Client: A cysteine sits on a helix in the middle of the site I care about. The target is a sporadic carbohydrate cluster protein of the LIC12192 family, from Cyanophyceae, possibly just one domain of it.

The target sequence: MKVQKGWRGYIFSREIGGDFIPQRVQNIVIRNYAQTKGMLFLLSATEYYMDNCYMMLNALLEDLDSIAGIIFYSIKLLPPDAIHRKKIYTELLSKGCGLQFALEELAIFQENDIELIEDIIACKLLARDVTNTLSGTIAG

My starting nanobody: QLQLVESGGGLVQAGGSLRLSCTASGSTTAMGWFRQGPGKEREFVAVISRFAGLTYYVDSVKGRFTISRDNAKNTLYLQMNSLKSEDTAVYYCAARTPSNFDIIYWGKGTRVTVSS

Consultant: That cysteine is target C123, between D119 and L126. Every structure and binding effect here is computed, not measured. Numbering is sequential along each chain, not an antibody scheme. Mutated positions are the binder's, and the residues they touch are the target's.

Client: Binder S49 rests on C123, and R50 makes a backbone hydrogen bond to D119. Would S49W/R50I leave binding unaffected?

Consultant: No, predicted binding drops sharply, and the starting design remains the parent. No reliable pose emerges. Tryptophan may be too large here, but either mutation could be responsible.

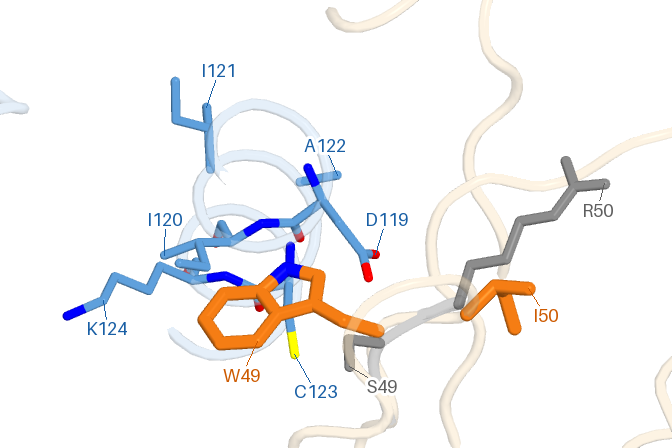
S49W/R50I near target D119 and C123, with old side chains gray, new ones orange and target residues blue. The close-ups each come from a single predicted structure, whose polar contacts are dashed; some don't hold up in repeat predictions, and the text doesn't count them.

Client: F51 touches E115 and bonds to D119 through its backbone, while I104 lies against L126. Does F51N/I104R bind better or worse?

Consultant: Better, by prediction, so it becomes the parent. In a shifted pose, N51 adds a hydrogen bond to E115. R104 bonds to the L126 backbone and lies along L126 and R128. The new bonds plausibly outweigh repulsion between the two arginines.

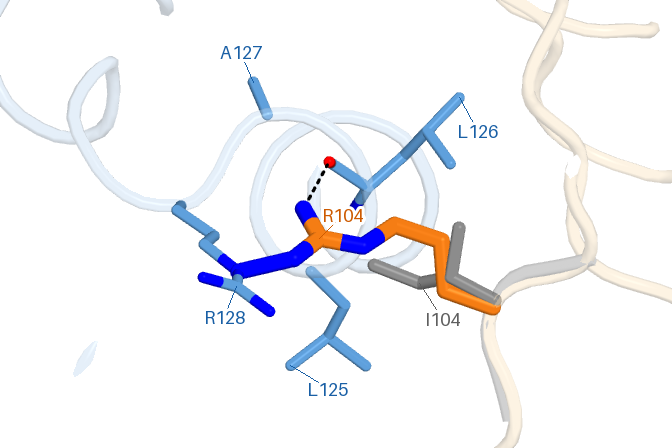
I104R beside target L126 and R128.

Client: G53 has no steady contact, and L54 touches I120. Is binding better after G53Y/L54V?

Consultant: Not better; it is predicted to be about the same, so the parent stays. Y53 finds no steady partner, and V54 touches I120 and C123. That extra packing may offset the loss of backbone bonds from binder N51 and A52 to D119.

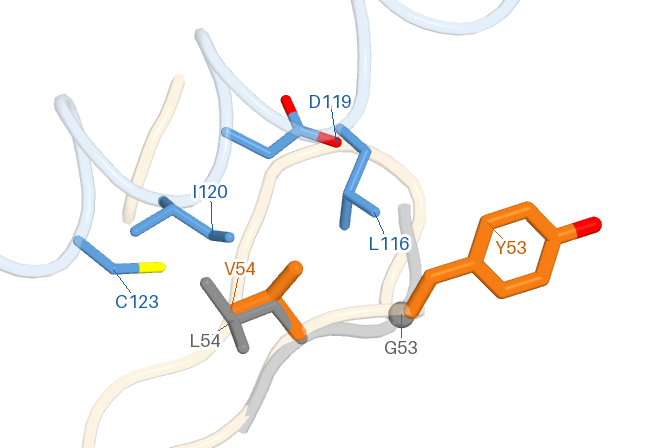
G53Y/L54V near target D119, I120 and C123.

Client: A94 grazes L126, while N100 bonds to D81 and touches I83. Would A94K/N100T leave binding as it is?

Consultant: No, expected binding falls a long way. K94 presses on L126, T100 loses the D81 bond, and the pose shifts, taking binder R104 off L126. Putting a charged lysine against a leucine may be costly, as may the lost bonds.

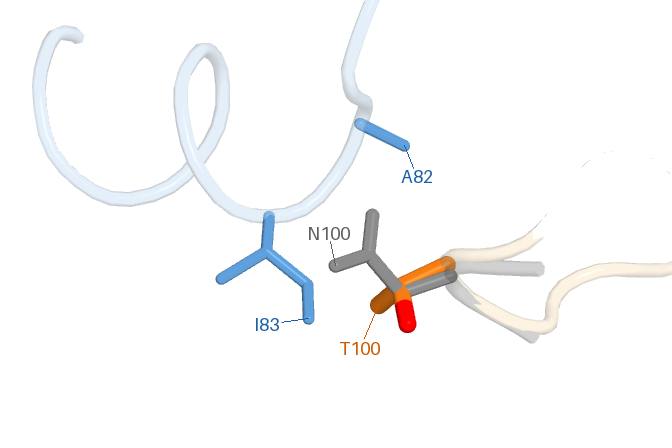
N100T beside target A82 and I83.

Client: S49 and A52 now both sit against D119, A52 with a backbone bond. If I order S49Y/A52K, should I expect better or worse binding?

Consultant: Much worse in the prediction, with no trustworthy pose. A second aromatic at 49 suggests crowding against the helix, though the lysine could contribute.

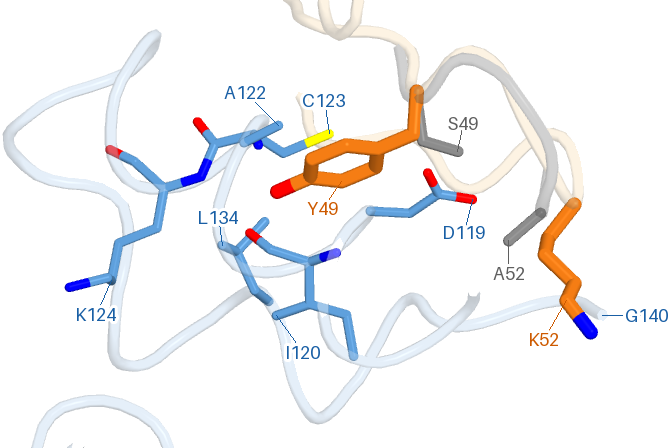
S49Y/A52K near target D119, I120 and C123.

Client: A52 has those D119 contacts, and R96 lies on L125 and L126. Does A52V/R96I improve binding, or not?

Consultant: Yes, modelled binding improves, and this is the new parent. V52 keeps the backbone bond and reaches L116, while I96 covers both leucines without a charge. The pose shifts: binder S49 and N51 gain hydrogen bonds to D119, and N51 loses its bond to E115. Matching nonpolar side chains to leucines probably helps, though neither mutation is tested alone.

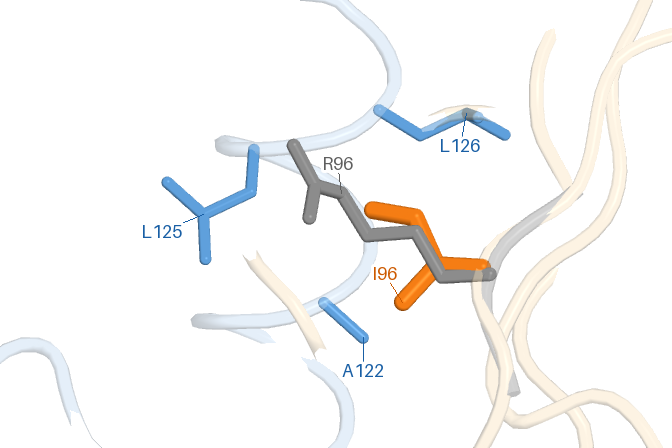
R96I beside target A122, L125 and L126.

Client: V52 touches L116 and D119, and R104 now bonds to the backbones of L126 and R128. Is it true that V52R/R104Y makes no difference?

Consultant: No, binding is predicted to drop. R52 gains a salt bridge to E115, while Y104 bonds to the L125 backbone and touches D129. These apparently fail to replace the hold R104 has on L126 and R128.

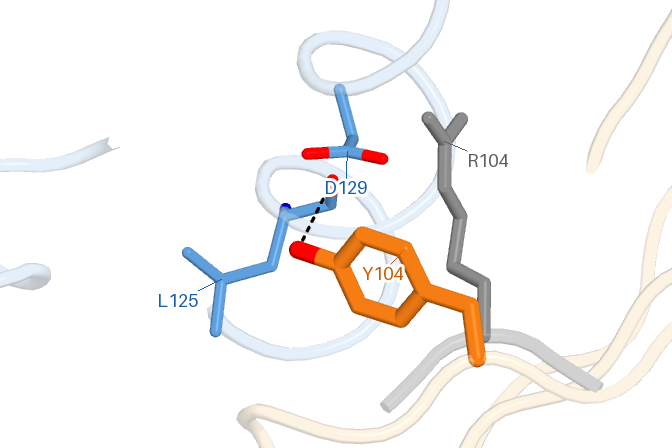
R104Y beside target L125 and D129.

Client: N51 touches E115 and bonds to D119 through both backbone and side chain; A95 only brushes L126. Is N51Y/A95V better or worse than the parent?

Consultant: Far worse, as computed, with no dependable pose to explain why. The starting design accommodates phenylalanine at 51, so ring size alone is a doubtful explanation.

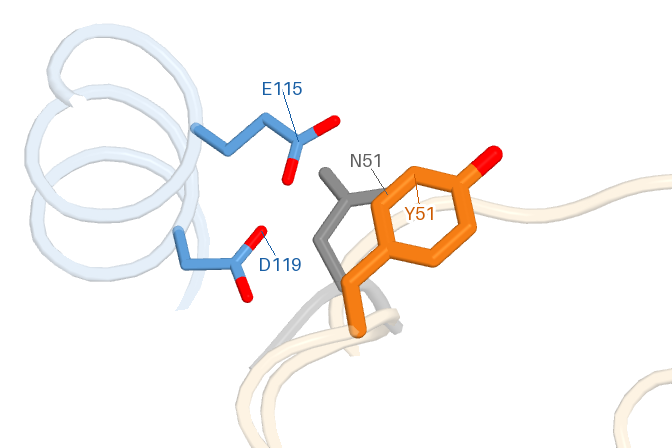
N51Y beside target E115 and D119.

Client: With N51 bonded to D119, and R104 to L126 and R128, is binding better after N51S/R104S?

Consultant: No, it is predicted to be much worse. S51 keeps both D119 bonds but loses its packing, and S104 bonds to D129 instead. The pose shifts, and binder V52 leaves L116. The serines probably cover too little surface.

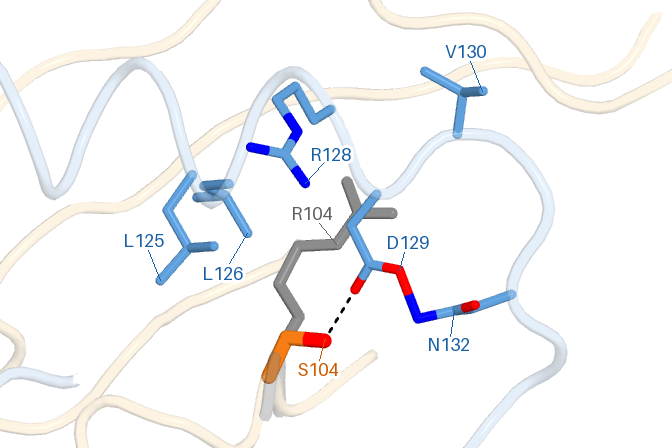
R104S near target L126, R128 and D129.

Client: T29 touches A122, and L54 now nestles among L116, D119 and I120. Would T29M/L54H leave binding unaffected?

Consultant: No, computed binding falls steeply. M29 reaches E118 and D119 as well as A122, and H54 keeps L116 and I120. Polar histidine may suit that patch poorly, but the contacts don't explain so large a loss.

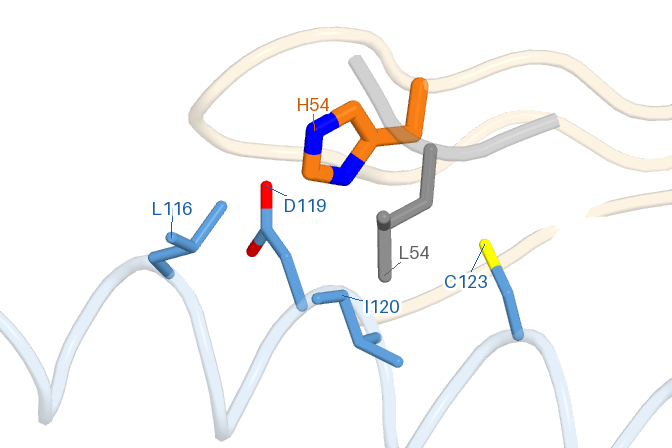
L54H near target L116, D119 and I120.

Client: N51 bonds to D119, and F101 spans A82, I121, A122 and L125. Does N51F/F101L bind better or worse?

Consultant: Neither; the prediction is about the same, and the parent stays. F51 keeps its packing and backbone bond, L101 touches only L125, and in the shifted pose binder F44 meets target L134. Both positions seem to have some latitude, unless opposing effects cancel.

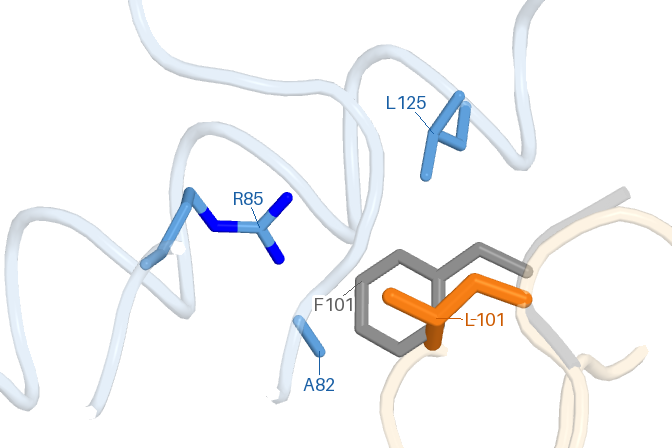
F101L near target A82, R85 and L125.

Client: G32 scarcely reaches L126, and L54 sits on L116, D119 and I120. Is binding better after G32M/L54F?

Consultant: No, it is expected to be far weaker, and no convincing pose forms. Both mutations add bulk, so crowding is plausible, especially where glycine gives way to methionine.

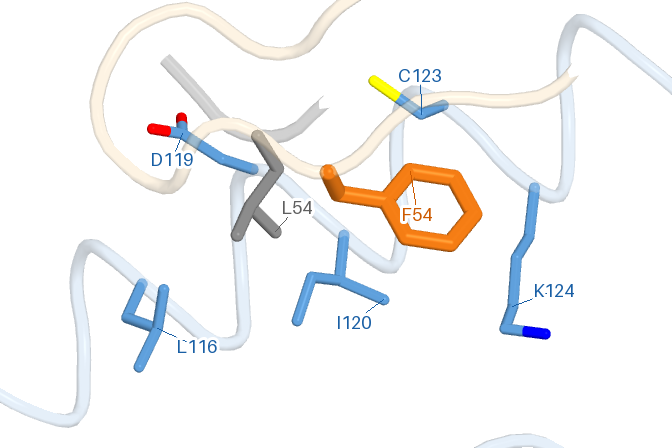
L54F near target L116, I120 and C123.

Client: S49 bonds to D119, and R104 holds L126 and R128. Would binding be unchanged by S49N/R104S?

Consultant: No, predicted binding drops greatly, and the pose is unresolved. R104S also appears with N51S, where a pose survives, which hints that even asparagine fits badly at 49.

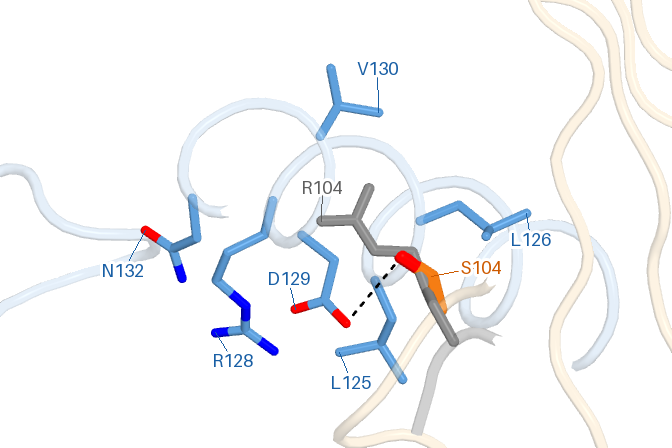
R104S near target L125, L126 and R128.

Client: L54 covers L116, D119 and I120, and R104 has its two bonds to the target backbone. I'm considering L54W/R104M. Better or worse?

Consultant: Worse, by prediction. The pose shifts, and W54 touches I120 and C123 but not L116. M104 still lies on L126 and R128 without arginine's hydrogen bonds, suggesting that packing alone is not enough, though tryptophan may share the blame.

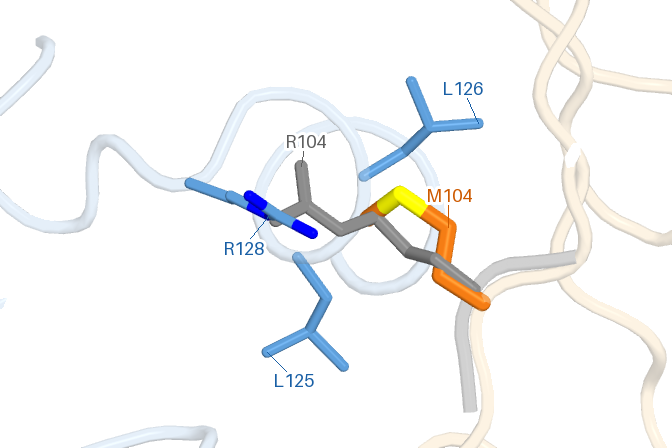
R104M beside target L125, L126 and R128.

Client: M31 skims L126, and L54 has those same three neighbors. Does M31P/L54A improve binding?

Consultant: No, modelled binding is much worse, with no reliable pose. Proline may distort the nanobody's backbone, and alanine may leave the L116 and I120 patch uncovered.

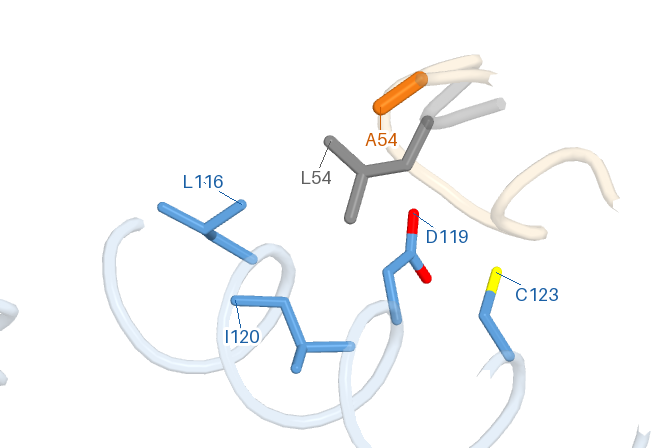
L54A near target L116, D119 and I120.

Client: P98 only just reaches A82, while L54 lies on L116, D119 and I120. Would L54M/P98W leave binding unaffected?

Consultant: No, it is predicted to weaken. W98 settles against A82, and M54 keeps L116 and I120 but loses D119. Flexible methionine may fit less snugly than leucine, though the contacts don't settle the cause.

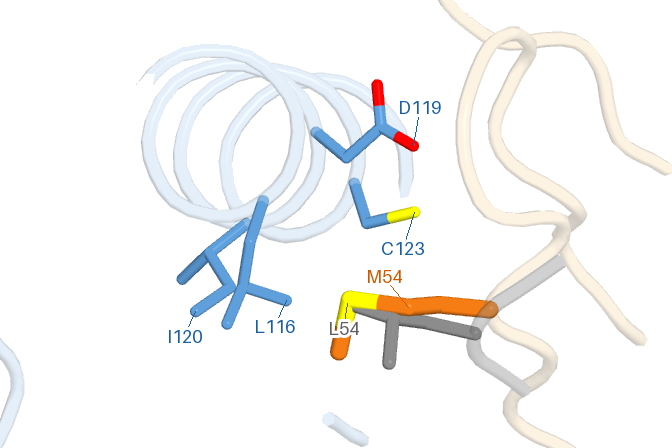
L54M near target L116, D119 and I120.

Client: Which design comes out best overall?

Consultant: The one carrying F51N/A52V/R96I/I104R. It is predicted to bind far better than the start, with moderate confidence in the interface.

Its sequence: QLQLVESGGGLVQAGGSLRLSCTASGSTTAMGWFRQGPGKEREFVAVISRNVGLTYYVDSVKGRFTISRDNAKNTLYLQMNSLKSEDTAVYYCAAITPSNFDIRYWGKGTRVTVSS

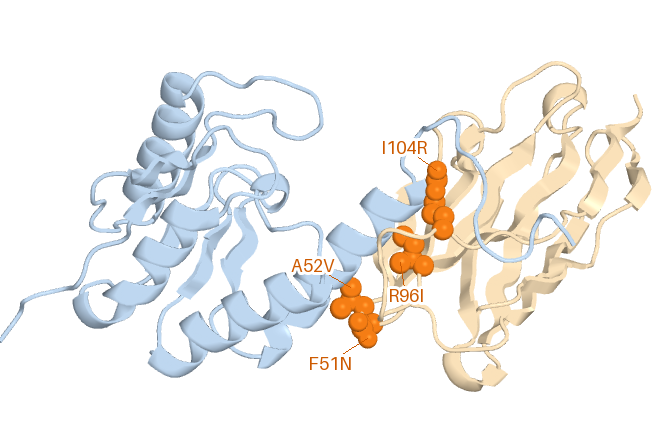
The whole final complex, with the target pale blue, the binder pale orange and side chains that differ from the start as orange spheres.

Client: What does this target want from a binder?

Consultant: The predictions favor nonpolar cover along the target helix, with hydrogen bonds toward each end. Around target D119, that means a small serine at binder 49 and backbone bonds from 51 and 52. Asparagine at 51 adds another bond, though phenylalanine appears tolerated. At the other end, they favor arginine at binder 104, bonding to the backbones of target L126 and R128.

For the cover, they favor binder V52 and L54 over the target's L116 and I120 patch, binder I96 on target L125 and L126, and phenylalanine or perhaps leucine at binder 101. Binder V47 and Y56 cover the cysteine, but no variant tests them.

They disfavor variants that enlarge binder 49, replace R104, put a ring or alanine at 54, or alter the barely contacting positions 31, 32, 94 and 95. Every variant pairs two mutations, so each single-position preference remains an inference.